# Stepwise mutation of a minibinder against an Amborella F-box protein

The target was an F-box domain-containing protein from Amborella trichopoda.

Target sequence: MVAKCKQPFDCLPDEIIAQIMANSPSFEVFSVLKNTCKRFKGLSDDFLVLRRISKEVVVQSLWQEKKNKPISYLKRCADAGNPNAQYLMGMVITISLNFI

Starting minibinder sequence: DLQEEFDQIEINFRQGGDPKALIKKSKKLIIKAMKELIEKEKEKKEKEKKGESGKEIKKLEREISMLNFMIIMLLIMLILSIEELKELEAAAQ

Folding the sequences together gives this model.
Amino acid sequence: MVAKCKQPFDCLPDEIIAQIMANSPSFEVFSVLKNTCKRFKGLSDDFLVLRRISKEVVVQSLWQEKKNKPISYLKRCADAGNPNAQYLMGMVITISLNFI
Amino acid sequence: DLQEEFDQIEINFRQGGDPKALIKKSKKLIIKAMKELIEKEKEKKEKEKKGESGKEIKKLEREISMLNFMIIMLLIMLILSIEELKELEAAAQ
């Protein structure tokens, strides 16, 4: 008898894991999933995940980006169609004009 | 020191601090950071024009990058604090 899965998620397709990550109810849950293994960390950059993560997850993920990358991360989410990221990018641009 | 002021705003924001205070402090620090950014970019341009010191130019590039990061994150905290204030004012009616 051969075990098909040695870890809880080994048998799940990447698409299902991405759906689980995209539907994280909080950043704490998203972060735990993201840091589970290299497979999950890679999937956190999947198009579906970037498109559907909540405003909380988008904002909190910006704090974890390395220097000079918060605009790049926000843009990747916006390009995937994330409405929260699209809103934040628009507001950053609009409000920054008030300081020029 | 801009970094110390930024760190204090970040801590207060993450702890759910008073949005009126966060708006005021974020606006003030954005202005200070933008002024510093302008001066650093001017200094970099002058050093590039008069002579090439790779170490000094790279130091200025790192400082400019940090200032850009601070300004972006301050703008995001300002936006979210304005939204929080609007929610609190709506609930008070």

Nothing here was measured; every structure and every effect on binding is a prediction.

## Step 1: L75V

For the L75V variant, predicted binding to the target was far worse. In the starting design, L75 on binder helix 3 lay against target V92, I95, S96 and F99, a mostly hydrophobic stretch of helix. With valine there, the binder could no longer be placed reliably on the target.

Valine is also hydrophobic, but it is shorter than leucine and branches next to the backbone, which helices tolerate less well. Lost reach, a less stable helix or both may explain the cost of this seemingly conservative mutation. The starting design remained the baseline.

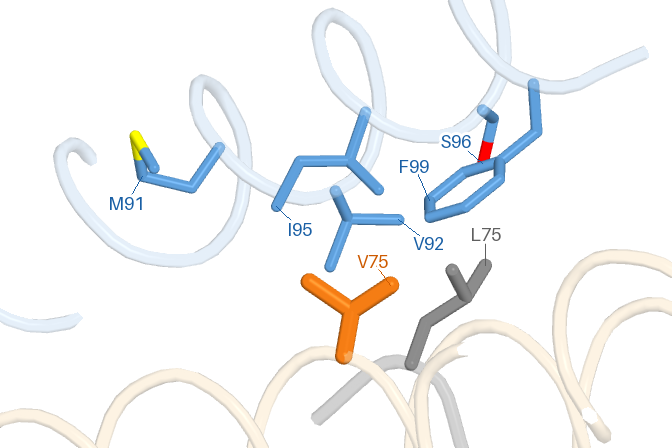
L75V beside target M91, V92, I95, S96 and F99, with the old side chain in gray, the new one in orange and target residues in blue. Here and below, any dashes link polar atoms that lie close in one sampled model; the text counts only contacts that most of the models share.

## Step 2: M66Q, F69T, L75F and L80V

When it came to M66Q, F69T, L75F and L80V, all on helix 3, computed binding got worse. Binder Q66 lost the contact that methionine had made with target K67, while T69 still met target P70. Binder F75 kept the leucine's partners, but V80 only grazed target V59 and L88, where L80 had rested against V59. Elsewhere, binder F13 reached target V59 and binder L78 left target F99.

Thinner hydrophobic packing is a plausible cause, although the mutations came together and none can be blamed alone. All four were discarded.

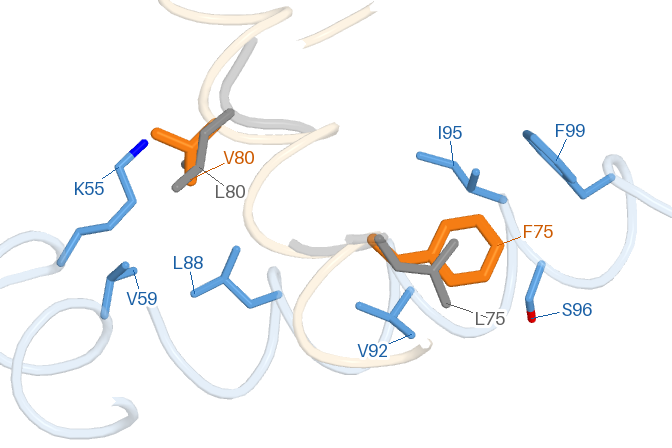
L75F and L80V with target K55, V59, L88, V92, I95, S96 and F99.

## Step 3: I31K

Due to I31K, the modelled interaction was reinforced. Position 31, on binder helix 2, touched target F99 both before and after the mutation. Binder K27, a helical turn away, now joined it on that ring, while binder M66 lost its contact with target K67.

Lysine can suit the edge of a hydrophobic patch, because its methylene groups can lie along a ring while its charged tip stays in water. That arrangement, along with the added contact from K27, may account for the gain. I31K was carried into the baseline.

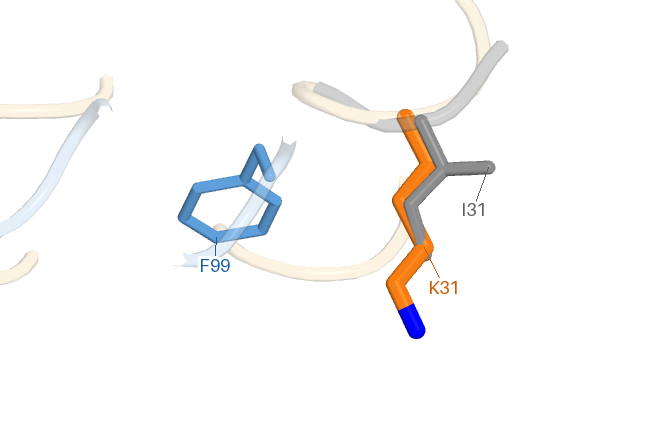
I31K next to target F99.

## Step 4: S65Y

S65Y was expected to weaken binding. The small serine on binder helix 3 had only brushed target N68. Tyrosine reached further into that target loop, forming a hydrogen bond to the backbone of K66 and leaning on K69.

These added contacts do not explain the loss. Pinning a loop and stripping water from its backbone both cost energy, which might have outweighed them. The baseline kept S65.

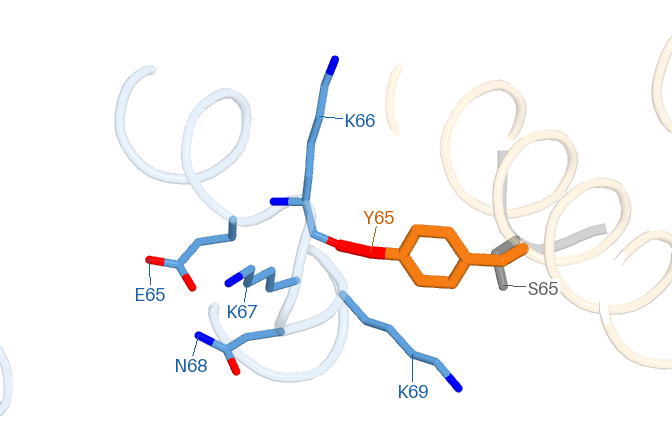
S65Y beside the target stretch from E65 to K69.

## Step 5: E10H

For the E10H variant, the interface was predicted to bind worse. Glutamate and histidine at this helix 1 position both lay against target W63, so the contacts offered no clear reason. One possibility is that a flexible glutamate, whose carboxylate can accept a hydrogen bond from an indole NH, fits beside tryptophan better than a rigid imidazole does. E10 was retained.

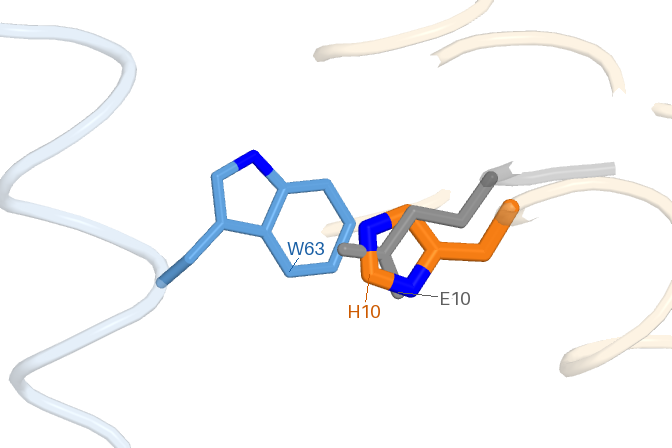
E10H next to target W63.

## Step 6: M73S

In the case of M73S, predicted binding got much worse. M73, on binder helix 3, had nestled against target L62, W63 and P70, and the serine variant gave no trustworthy bound arrangement.

Methionine is long, flexible and nonpolar, so it can mould itself to an uneven hydrophobic surface. A short, polar serine probably left that surface uncovered. The mutation was dropped.

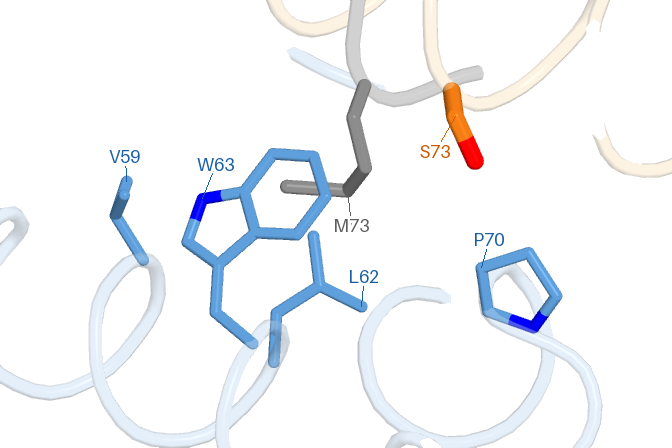
M73S among target V59, L62, W63 and P70.

## Step 7: I72F

Owing to I72F, the computed interaction was strengthened. In the baseline, I72 on helix 3 touched only target P70. Phenylalanine kept that contact and extended to target I71, L74 and V92. Elsewhere, binder F13 picked up target W63, and binder L75 lost touch with target F99.

The larger ring seems to have filled hydrophobic space that isoleucine could not reach, bridging the target's loop and its neighbouring helices. I72F joined I31K in the baseline.

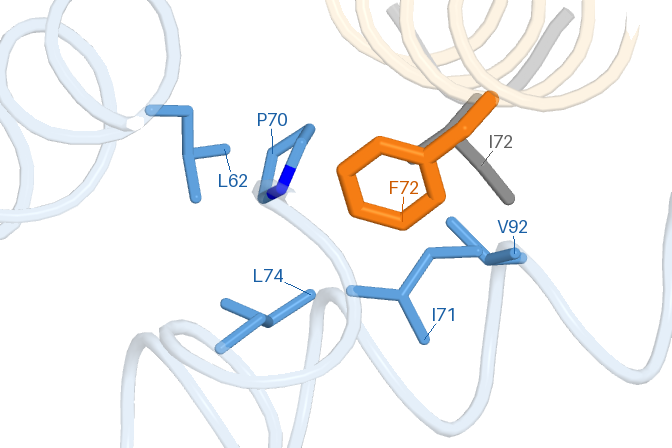
I72F with target L62, P70, I71, L74 and V92.

## Step 8: N12A, F72K, L75K and L80G

Together, N12A, F72K, L75K and L80G were expected to weaken binding severely. Binder N12, on helix 1, had made no lasting target contact, but the helix 3 residues had: F72 with target P70, I71, L74 and V92, L75 with target V92 and S96, and L80 with target V59. The variant had no dependable position on the target.

Unlike the lysine at position 31, these lysines would probably have had to bury their charges among nonpolar groups. Glycine also removes a side chain and tends to loosen a helix. The individual costs could not be separated, and the baseline stood.

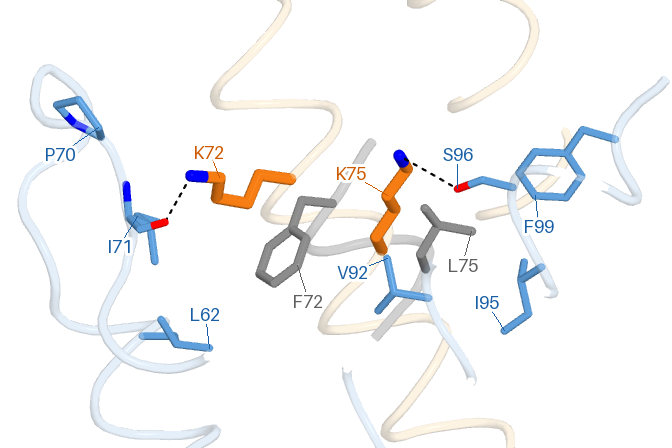
F72K and L75K with target L62, P70, I71, V92, I95, S96 and F99.

## Step 9: I76E

For the I76E variant, modelled binding was far poorer. I76 sat amid the hydrophobic face of binder helix 3, touching target L62 and V92. With glutamate in its place, no convincing complex emerged.

A carboxylate gives up its surrounding water at a high price, and neither leucine nor valine offers a polar side chain in return. This single mutation thus suggests that the middle of the interface tolerates charge poorly. I76 stayed.

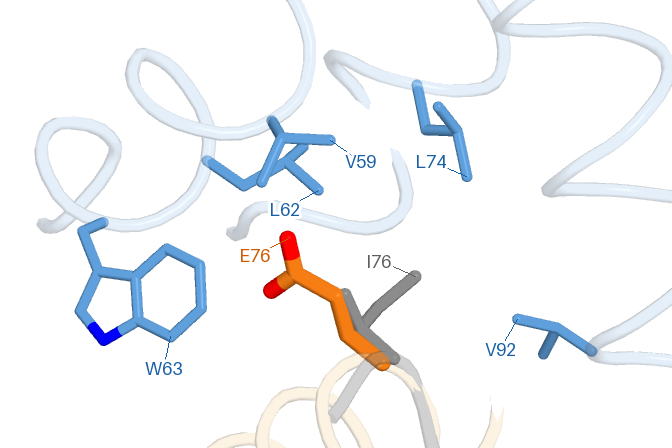
I76E, laid onto the earlier design's pose, with target V59, L62, W63, L74 and V92.

## Step 10: R14K, M34F, K44L and F69Y

When it came to R14K, M34F, K44L and F69Y, predicted binding got better. On binder helix 1, K14 lay against target W63 as arginine had. On helix 2, F34 took over the methionine's contact with target F99, and position 44 had no consistent partner as either lysine or leucine. On helix 3, Y69 met target K67, whereas F69 had met target P70.

An aromatic pairing at position 34 may have helped, as may a more polar ring beside the target's lysine-rich loop, but no mutation was tested alone. All four entered the baseline.

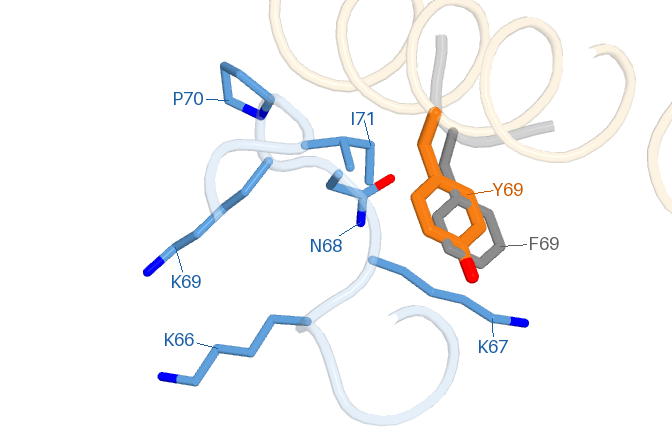
F69Y beside the target stretch from K66 to I71.

## Step 11: R62K

With R62K, the modelled interaction was essentially undisturbed. Neither arginine nor lysine at this helix 3 position of the binder held a contact with the target. Exchanging one long, positive side chain for another presumably changed little that the target could sense. The baseline kept R62.

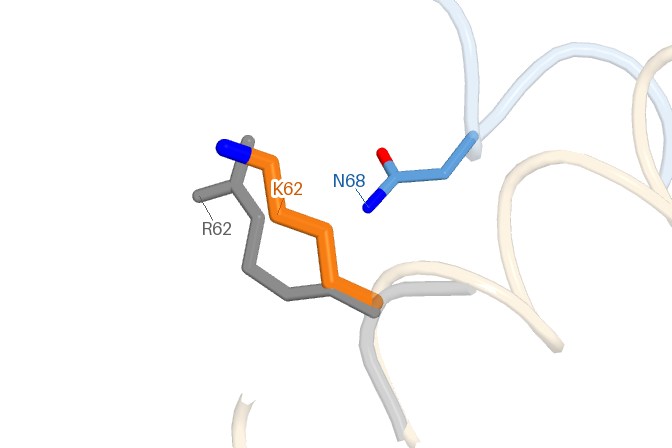
R62K with target N68.

## Step 12: F13V, K14E, M66N and E83M

The combination of F13V, K14E, M66N and E83M was expected to reduce binding. Binder F13 and K14 had both touched target W63, and neither replacement did so consistently. Binder M66 was back against target K67 in this baseline, but asparagine lost that contact. Further along helix 3, M83 lay against target K55 and Y87 in place of the glutamate's hydrogen bond to Y87.

Uncovering the tryptophan and giving up a polar bond could each have contributed, in unknown shares. None of these mutations was kept.

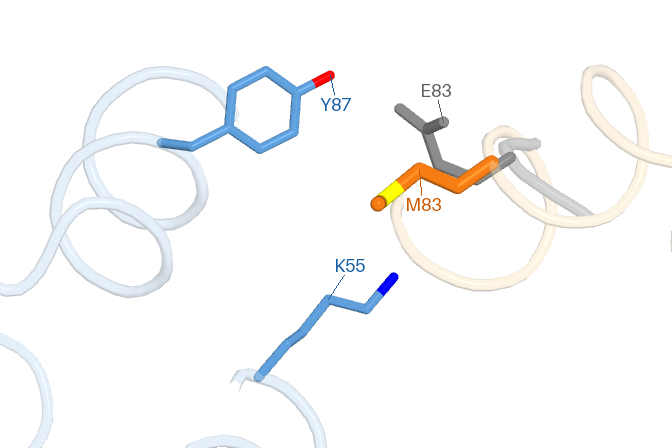
E83M next to target K55 and Y87.

## Step 13: S65Y, M66T, F72V and L78M

For the variant carrying S65Y, M66T, F72V and L78M on helix 3, the interface was computed to bind far worse. Binder Y65 again hydrogen-bonded to the backbone of target K66 and touched target K69, while T66 let go of target K67. Binder F72 had engaged target L62, I71, L74 and V92, but valine reached only P70. Binder M78 merely skimmed target I95, where leucine had met target F99.

Shrinking position 72 is a likely contributor, given step 7. However, S65Y had been unfavorable alone, and the other mutations may have added to the loss. The baseline was unchanged.

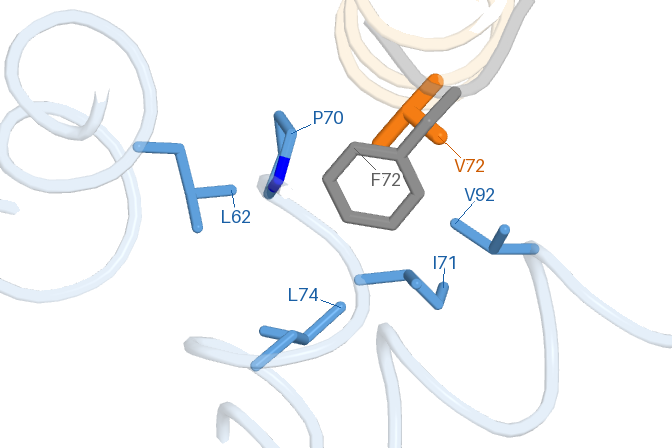
F72V with target L62, P70, I71, L74 and V92.

## Step 14: K27L

As for K27L, predicted binding stayed about where it was. On binder helix 2, lysine had rested against target F99, which leucine hardly reached. Binder F34 gained a contact with target S96, while binder L75 lost S96 and binder I76 lost target V92.

These shifts had no evident net effect, and a more hydrophobic residue near the ring brought no advantage. K27 was retained.

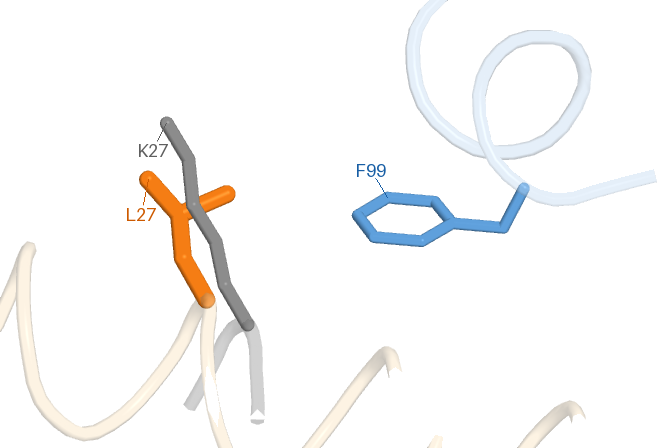
K27L next to target F99.

## Step 15: I38R

After I38R, the computed interaction was much the same. I38 on binder helix 2 had no regular target partner, and arginine made only glancing contact with target F99. Binder L75 also lost its contact with target I95.

Position 38 probably lay far enough out for a charge to remain in water, in contrast to position 76. The mutation was not adopted.

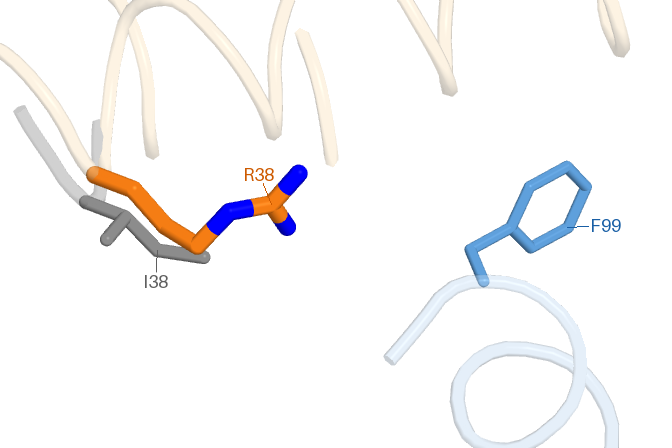
I38R with target F99.

## Step 16: Q15N

Q15N was expected to leave binding roughly as it was. Neither amide side chain at this helix 1 position engaged the target, so shortening it by a methylene group apparently mattered little. The baseline kept Q15.

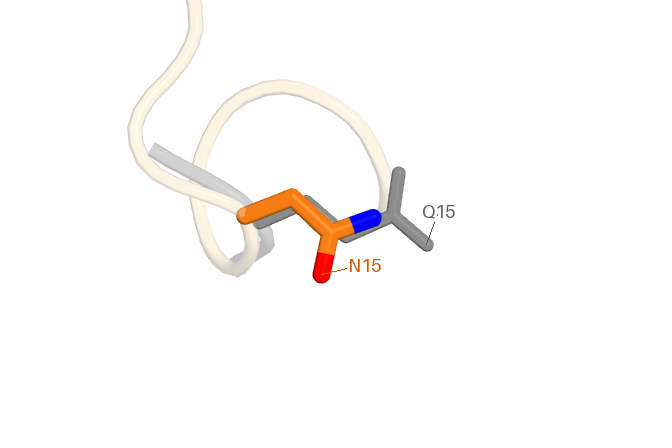
Q15N, with no target residue near enough to be drawn.

## The final design

The best design overall was the baseline from step 10, carrying R14K, I31K, M34F, K44L, F69Y and I72F. It was predicted to bind far better than the starting design, and its interface was modelled with confidence.

Final minibinder sequence: DLQEEFDQIEINFKQGGDPKALIKKSKKLIKKAFKELIEKEKELKEKEKKGESGKEIKKLEREISMLNYMIFMLLIMLILSIEELKELEAAAQ

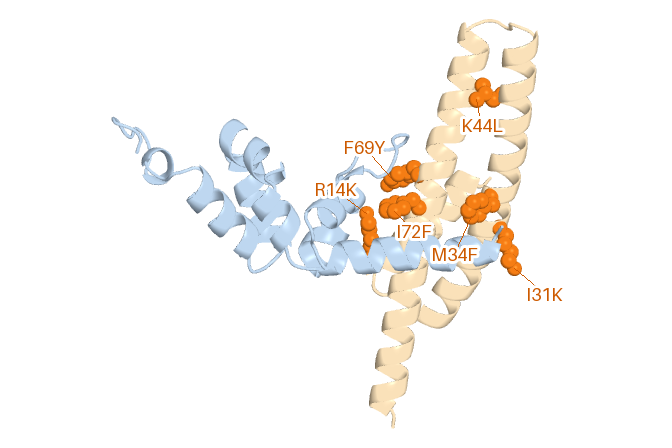
The whole final complex, with the target in pale blue, the binder in pale orange and side chains that differ from the start as orange spheres.

## What this target wants from a binder

The predictions favored a continuous hydrophobic face on binder helix 3. Position 72 did best with phenylalanine, which reached target L62, I71, L74 and V92. Beside it, the long M73 covered target L62 and W63, L75 met target V92, I95 and S96, and I76 bridged target L62 and V92. Binder M77, L78, I79 and L80 extended this face, though none was tested alone.

Around that core, the favored design enclosed two aromatic residues of the target. At W63, binder E10 supplied a hydrogen bond while F13 and K14 supplied packing. At F99, binder K27, I30, K31 and F34 combined nonpolar side chains with long lysines, and lysine was preferred to isoleucine at position 31. At the edges, binder M66 and Y69 met target K67, and binder E83 hydrogen-bonded to target Y87, although these positions were only ever changed in combinations.

The predictions argued against shortening the core side chains or placing charge among them, and against histidine at position 10 or tyrosine at position 65. They were indifferent to the mutations tried at binder positions 15, 27, 38 and 62. Overall, they favored nonpolar side chains large enough to fill the centre of the site, with charged groups at the rim where water could still reach them.